Biochemist: Which surface does the nanobody cover on this DUF86 domain-containing protein from Subtercola boreus?

The target sequence is: MCSTPRDCAVNPEAREAERWERVDRTLEEVLDRLTQLEALGVRGRAQFDDESTLISLAAHSLLIQVGEAAKDLPEAFRSQHGQVSWKSLIGIRDRAAHLYNLIDWDVIFTTIVRDIPRDRAAVETIVRERGARPGI

The starting nanobody is: QVQLQESGGGLVQAGGSLRLSCAASGSGVSFPSMGWYRQAPGKQRELVAAISLYEYPVYANSVKGRFTISRDNAANTVYLQMNSLKPEDTAVYYCNVLDISGRGLFYDYWGQGTQVTVSS

Predicted structure:
Amino acid sequence: MCSTPRDCAVNPEAREAERWERVDRTLEEVLDRLTQLEALGVRGRAQFDDESTLISLAAHSLLIQVGEAAKDLPEAFRSQHGQVSWKSLIGIRDRAAHLYNLIDWDVIFTTIVRDIPRDRAAVETIVRERGARPGI
Amino acid sequence: QVQLQESGGGLVQAGGSLRLSCAASGSGVSFPSMGWYRQAPGKQRELVAAISLYEYPVYANSVKGRFTISRDNAANTVYLQMNSLKPEDTAVYYCNVLDISGRGLFYDYWGQGTQVTVSS
């Protein structure tokens, strides 16, 4: 929206609209990754543990992606929406790692089935409410 | 639709090396996991190695220390460097990728396979 820094300084409404557009795109990414993780959890522990599939490594990738997307949200926005466990999502790589630099697959699966659905529902509500009242 | 282009198989003497490549193109921007499987005649398909988007690898016990999986995320390409090859490694090697399309949909895509033959 702002094409130069001078545009943003002269037109504060365009600068503010650009910030909210970035927030909404990032929220959609967070929602997408959480939804995908929830779908992996619904497939059950047997598929997650099955070494003949790529599901557990996909979960590892998605957890890191959701943490990176959550980190890209402004800190003030995260503080305003404490119903989402932002710190937990951002720190997911550390929660997934074992003390000896091995992935703890039990921790990953537990996170997916217990924690991710709650945060997905909360983020979905935020997205829905922002869509109903854009720019407010 | 994901399309897979495998290359790098062939005939090699025991102790030799080969490098397999599989380039993936299609609907996904990134593939959260990619891997290599193999099937020898009369045996079931087995995982050889797999790798996450963030390059965390997993190996079958039979290939640890001899094979190395890697990926180039910009090219959506997965590689398998196979060193110290043994006749027991003789098999058709298949590339497998997991693609995510939309929310909650996952699709496995398989290559047509490339033959690796290790002579004694």

Structural biologist: It covers a mostly helical face, with target L40, L54, L57 and L62 among polar residues such as Q36, H60, S61 and Q65. Numbering is sequential along each chain, not an antibody scheme. Every structure and every effect on binding here is computed, not measured. Each mutant is built on, and compared with, the best design so far, the reference.

Biochemist: What happens with binder edits Y54W, Y56R and G104L?

Structural biologist: They are predicted to destabilize the complex severely. In CDR2, Y54 lies against target S61, I64 and Q65, and Y56 against target I103. The mutant has no reliable placement, so the cause is unclear.

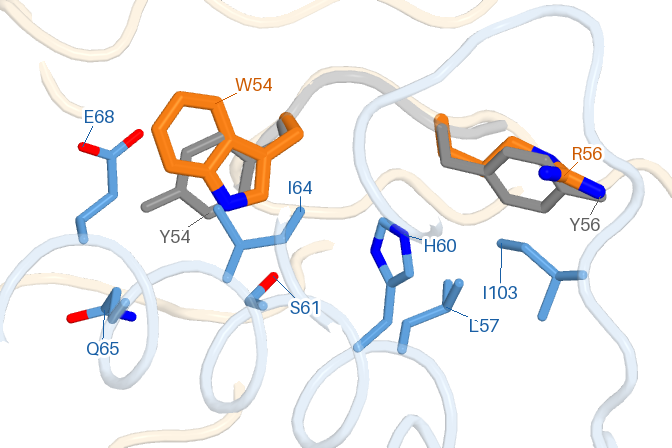
Y54W and Y56R near target S61, I64, Q65 and I103, with old side chains gray, new ones orange and target residues blue. Dashes in these pictures mark polar contacts in a single prediction; only those that persist from model to model count as bonds in the text.

Biochemist: And V58K with F106I?

Structural biologist: This pair is predicted to stabilize the complex, and becomes the reference. In CDR2, K58 trades valine's contact with target L57 for a hydrogen bond to the target T53 backbone, which its long, polar side chain can reach. In CDR3, I106 keeps target L40 and meets R43, leaving Q36 and L62. Either edit could be responsible.

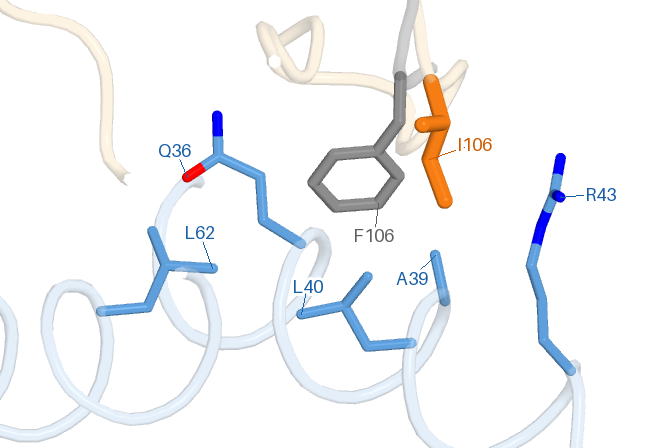
F106I beside target Q36, L40, R43 and L62.

Biochemist: What about Y56F and S101N?

Structural biologist: Predicted stability hardly moves, so the reference stays. Binder Y56, now resting on target H60 and Y100, shifts to target I103 as phenylalanine. In CDR3, N101 loses a backbone hydrogen bond to target Q36. These contacts seem replaceable.

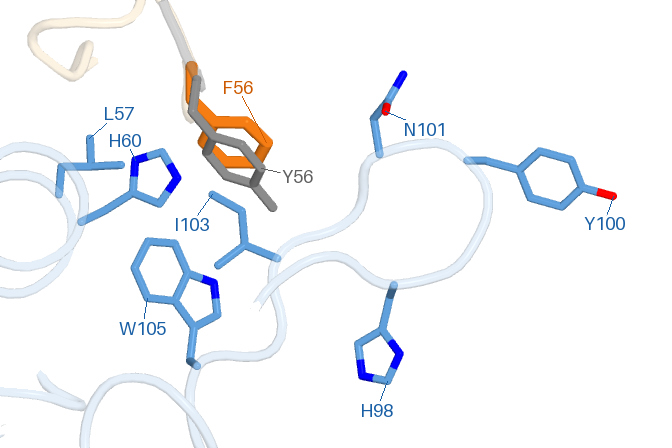
Y56F among target H60, Y100 and I103.

Biochemist: Y54M, K58Y and G102Y?

Structural biologist: The mutant is predicted to destabilize the complex greatly. The reference's Y54 covers target S61, I64 and Q65 and hydrogen-bonds to E68, whereas flexible methionine keeps only Q65. Binder Y58 loses lysine's hydrogen bond. These losses probably outweigh the new contact of Y102, in CDR3, with target D32.

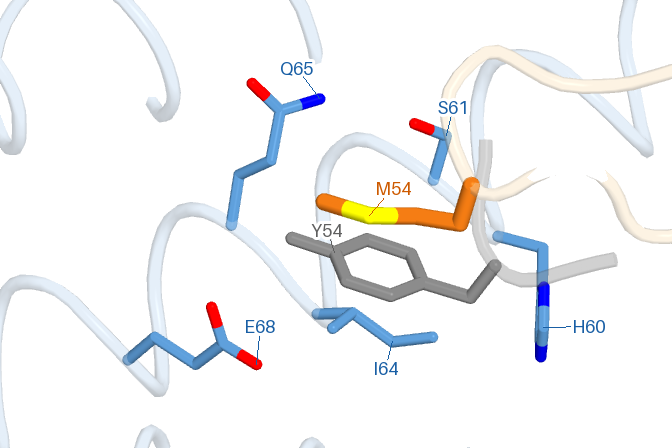
Y54M facing target S61, I64, Q65 and E68.

Biochemist: How do Y56V and N96F fare?

Structural biologist: They are predicted to destabilize the complex. Binder V56 keeps target H60 and Y100 and adds L57. In CDR3, F96 touches target L54 as asparagine did, but binder L98 loses that leucine. The ring may displace its neighbour, though other contacts form and the explanation is uncertain.

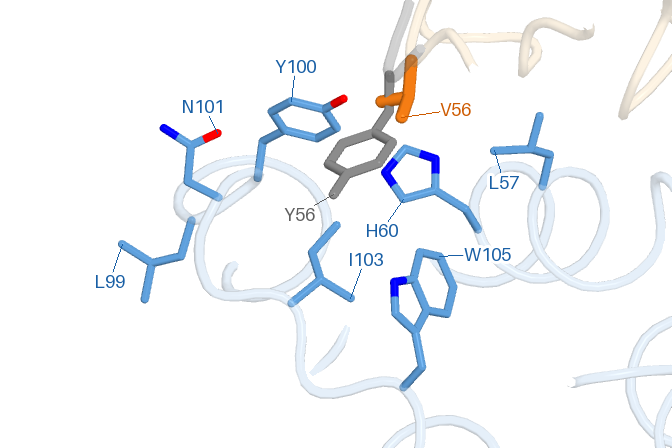
Y56V beside target L57, H60 and Y100.

Biochemist: What of Y54S, G102L and I106P?

Structural biologist: Here the prediction is a large destabilization. Binder S54 only grazes target S61 and I64. Binder L102 gains target D32 and Q36, and P106 retains L40 and R43, so the small serine is the likeliest culprit.

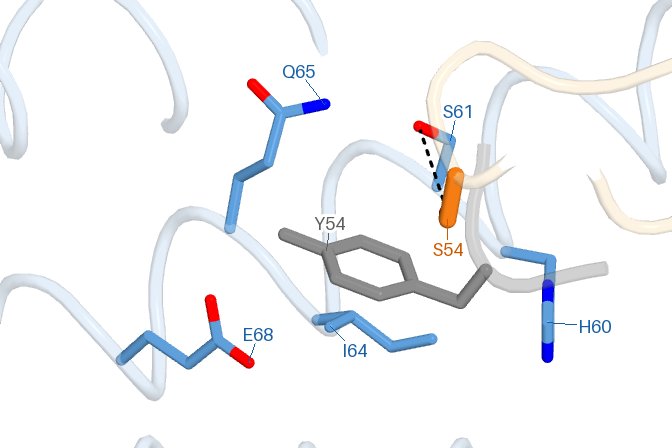
Y54S opposite target S61, I64 and Q65.

Biochemist: Y54L with N96I and R103Q?

Structural biologist: These too are predicted to destabilize the complex sharply. Leucine at binder 54 reaches only target I64, and binder Y56 loses target H60. Binder I96 still meets target L54, while position 103 in CDR3, already marginal in this reference, only brushes target T35. Hydrophobicity alone at 54 seems insufficient.

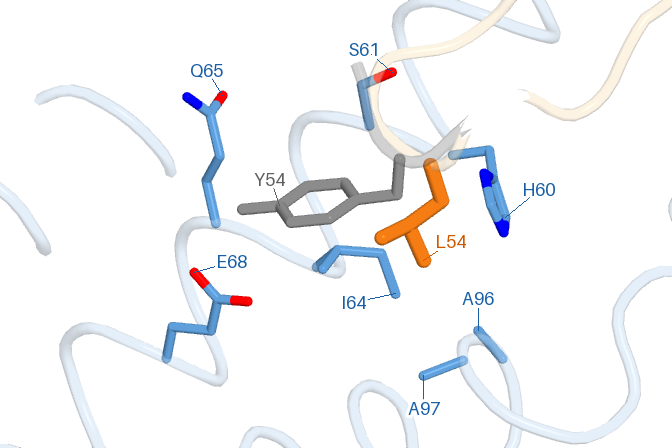
Y54L near target I64, Q65 and E68.

Biochemist: And A50P with L53V, in CDR2?

Structural biologist: A large loss of stability is predicted. Binder P50 gains target L57, but V53 loses leucine's contact with target Q65 and its backbone hydrogen bond to S61. Binder K58's hydrogen bond also goes. Proline and branched valine both restrict the backbone, perhaps reshaping the loop.

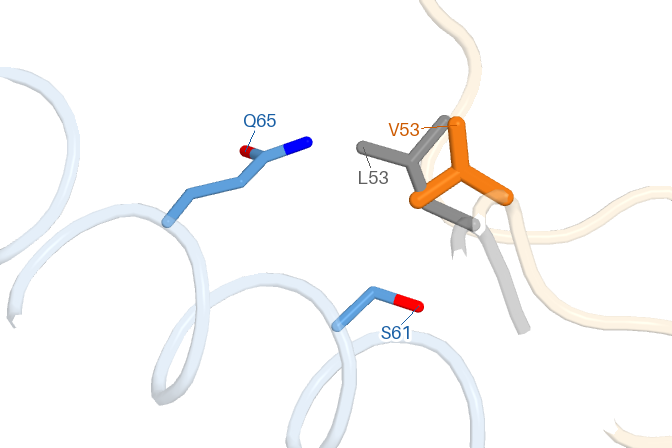
L53V beside target S61 and Q65.

Biochemist: What do A50Y and G102H do?

Structural biologist: They are predicted to destabilize the complex heavily, leaving no trustworthy pose. Binder A50 sits just off target L54 and L57, and G102 just off D32, T35 and Q36. Rings may not fit there, but that is conjecture.

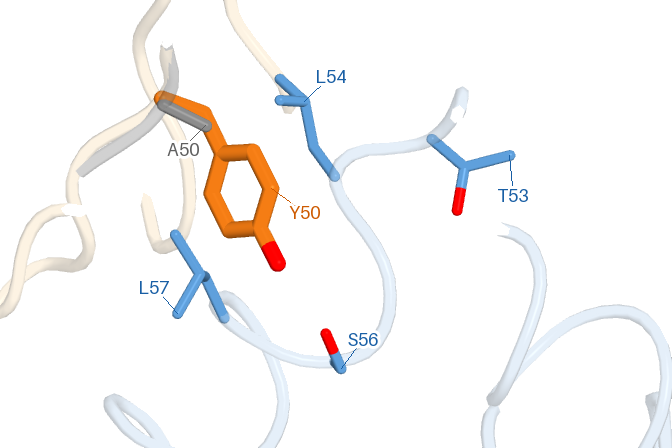
A50Y near target L54 and L57, overlaid on the reference pose.

Biochemist: S52L, Y56I and K58Y?

Structural biologist: Again the predicted destabilization is severe, and the placement uncertain. The reference's S52, in CDR2, touches target L57 and hydrogen-bonds to H60. Leucine lacks that hydroxyl, and K58Y removes the lysine that reaches the target backbone, so two polar links may be lost together.

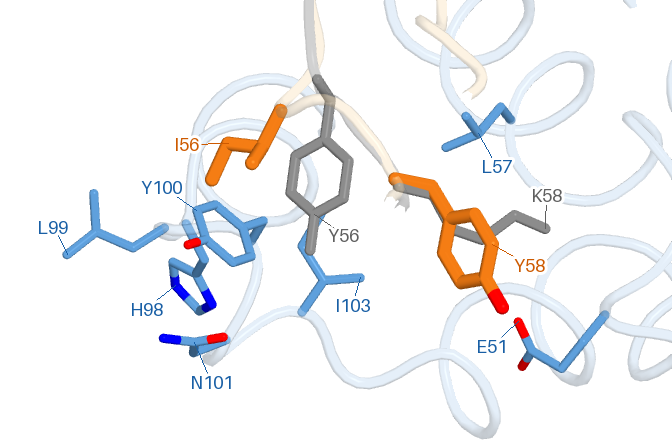
Y56I and K58Y near target E51, L57 and Y100, overlaid on the reference pose.

Biochemist: How about A50T, Y56E and L98R?

Structural biologist: This mutant is predicted to destabilize the complex greatly, with no dependable structure. It puts charges where binder Y56 meets target H60 and Y100 and binder L98 meets target L54. Burying them could be costly.

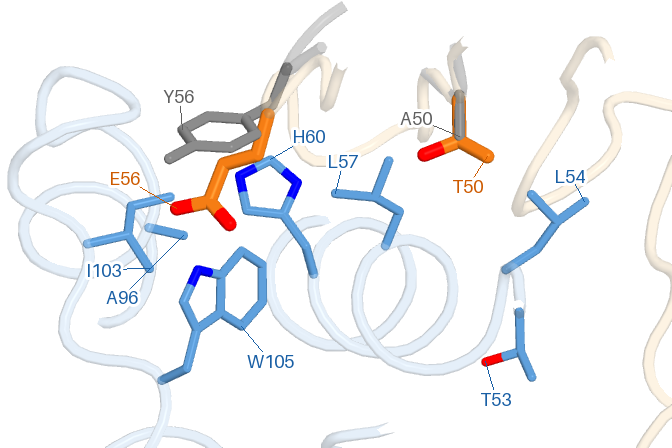
Y56E and A50T near target L54, L57 and H60, overlaid on the reference pose.

Biochemist: Y54G, L98D and S101N?

Structural biologist: Predicted stability falls steeply, and no convincing pose emerges. Glycine strips away the side chain covering target S61, I64 and Q65, while aspartate is a poor partner for target L54. S101N was tolerated earlier, making the other edits more suspect.

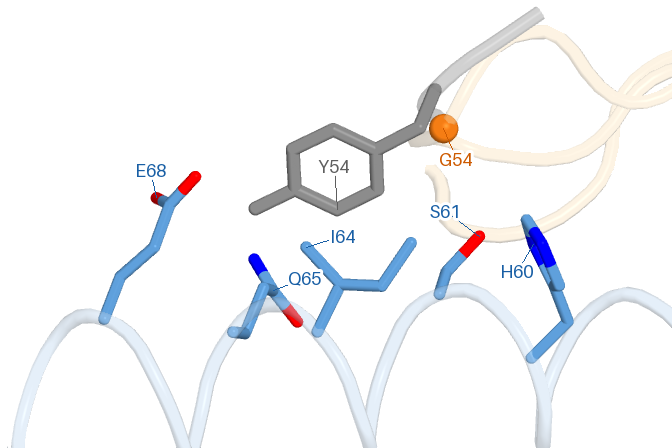
Y54G opposite target S61, I64 and Q65, overlaid on the reference pose.

Biochemist: What about P32I with I106F?

Structural biologist: The pair is predicted to destabilize the complex. In CDR1, I32 touches target A58 and S61 but loses the backbone hydrogen bond to S61. Its neighbour S33 loses target L57, A58 and a hydrogen bond to the L54 backbone. Binder F106 swaps target R43 for L62. A displaced CDR1 could explain the result.

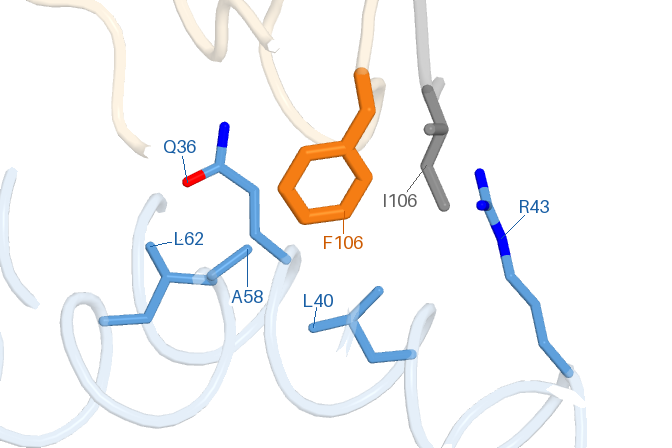
I106F among target L40, R43 and L62.

Biochemist: R103Q and I106E?

Structural biologist: Together they are predicted to leave stability about the same. Binder E106 gives up target L40 but forms a salt bridge with R43, plausibly an even trade. Binder 103 remains peripheral.

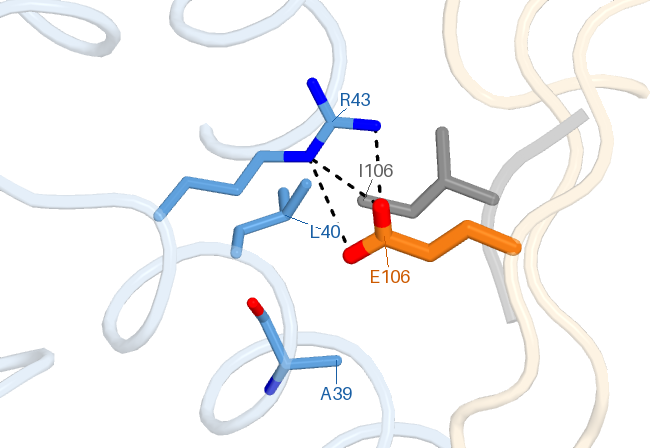
I106E beside target L40 and R43.

Biochemist: And L53V with Y54H?

Structural biologist: These are predicted to destabilize the complex. Binder H54 keeps target S61, I64 and Q65, and hydrogen-bonds to S61 instead of E68. Binder V53 again loses its hold on S61 and Q65, which makes it the stronger suspect.

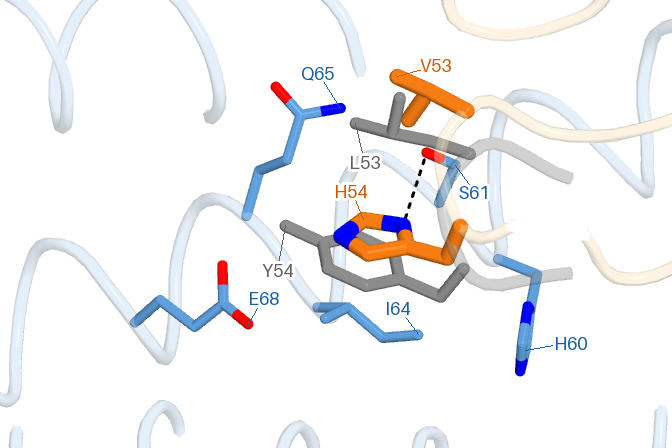
Y54H and L53V facing target S61, I64 and Q65.

Biochemist: Y54E, I100Q and R103Y?

Structural biologist: The predicted effect is roughly neutral. Binder E54 touches target S61 and I64 and hydrogen-bonds to S61, so a ring is not essential here. In CDR3, Q100 trades packing against target Q36 and L40 for a hydrogen bond to Q65, and Y103 meets target D32. These gains may offset the lost backbone bonds from binder P32 and L53 to target S61.

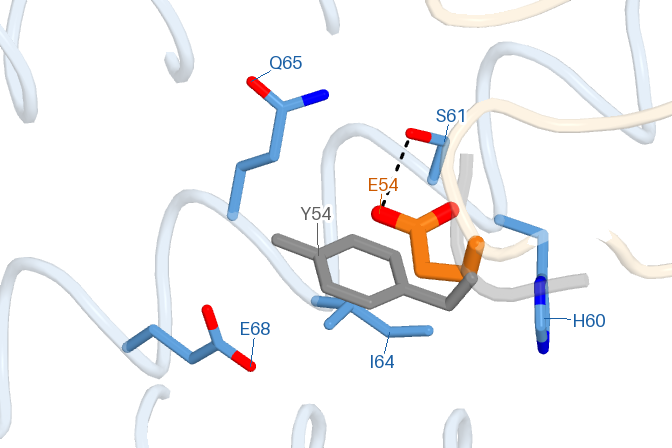
Y54E near target S61, I64 and Q65.

Biochemist: What happens with P32F, S33A and Y56L?

Structural biologist: They are predicted to stabilize the complex, and this mutant becomes the reference. Binder F32 keeps target A58 and the backbone bond to S61 while spreading its ring onto Q36 and L62. Binder A33 loses serine's hydrogen bond but stays against target L54, L57 and A58, a nonpolar patch suited to a methyl group. Binder L56 adds target L57 and L99 to H60 and Y100. Broader hydrophobic packing probably helps, though the credit cannot be divided.

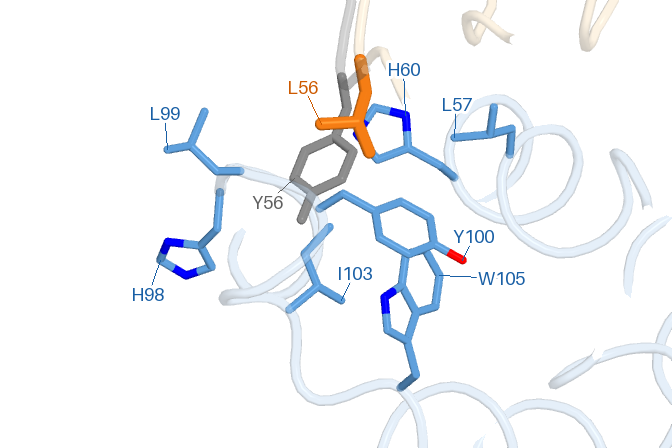
Y56L among target L57, H60, L99 and Y100.

Biochemist: And Y54F with K58Q?

Structural biologist: Predicted stability is essentially unchanged, so the reference stands. Binder F54 covers target S61, I64 and Q65 just like tyrosine, which has no bond to E68 in this reference. Binder K58 now hydrogen-bonds to the backbones of target E51 and T53 and touches L57 and Y100. Glutamine keeps E51 and Y100, suggesting the charge is dispensable.

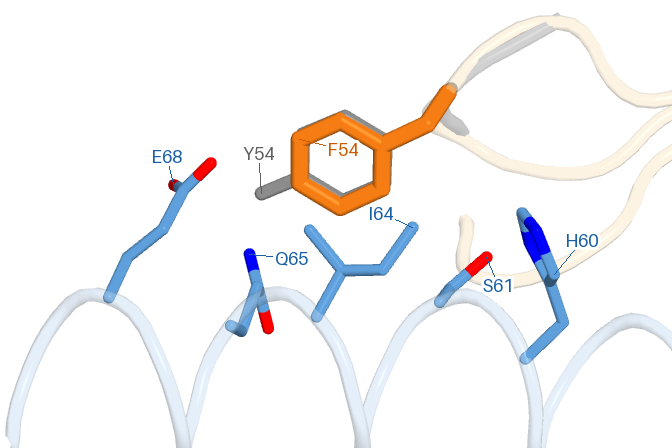
Y54F beside target S61, I64 and Q65.

Biochemist: Which design is best overall?

Structural biologist: The one carrying P32F, S33A, Y56L, V58K and F106I. It is predicted to form a far more stable complex than the starting nanobody, with a confidently modelled interface.

Its sequence is: QVQLQESGGGLVQAGGSLRLSCAASGSGVSFFAMGWYRQAPGKQRELVAAISLYELPKYANSVKGRFTISRDNAANTVYLQMNSLKPEDTAVYYCNVLDISGRGLIYDYWGQGTQVTVSS

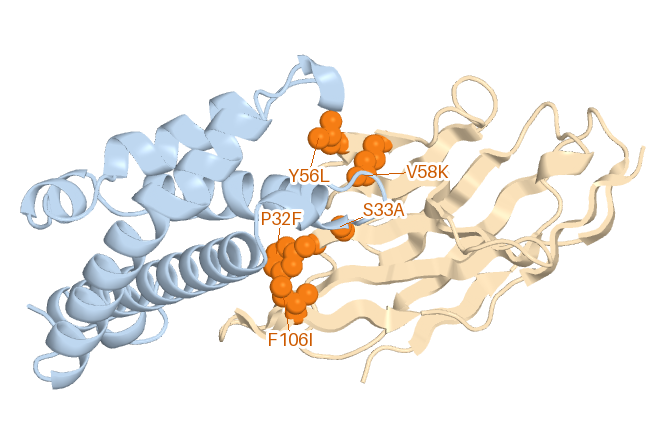
The final complex, with the target pale blue, the binder pale orange and side chains that differ from the start as orange spheres.

Biochemist: So what does this target want from a binder?

Structural biologist: The predictions favor nonpolar cover over its leucines: binder F32 on target L62, small A33 and L98 on target L54, and L56 between target L57 and Y100. Binder 54 should span target S61 and I64, as tyrosine and phenylalanine do. Binder 58 suits a long hydrogen-bond donor, and 106 either isoleucine against target L40 or glutamate against R43. The favored design also keeps binder S52 bonded to target H60, and backbone bonds from binder 32 and 53 to target S61 and from binder 100 and 101 to target Q36.

They disfavor mutants with tiny residues at binder 54, valine at 53, charges at 56 or 98, or larger residues at 50, 52 or 102. Since those edits all come in combinations, each warning is an inference.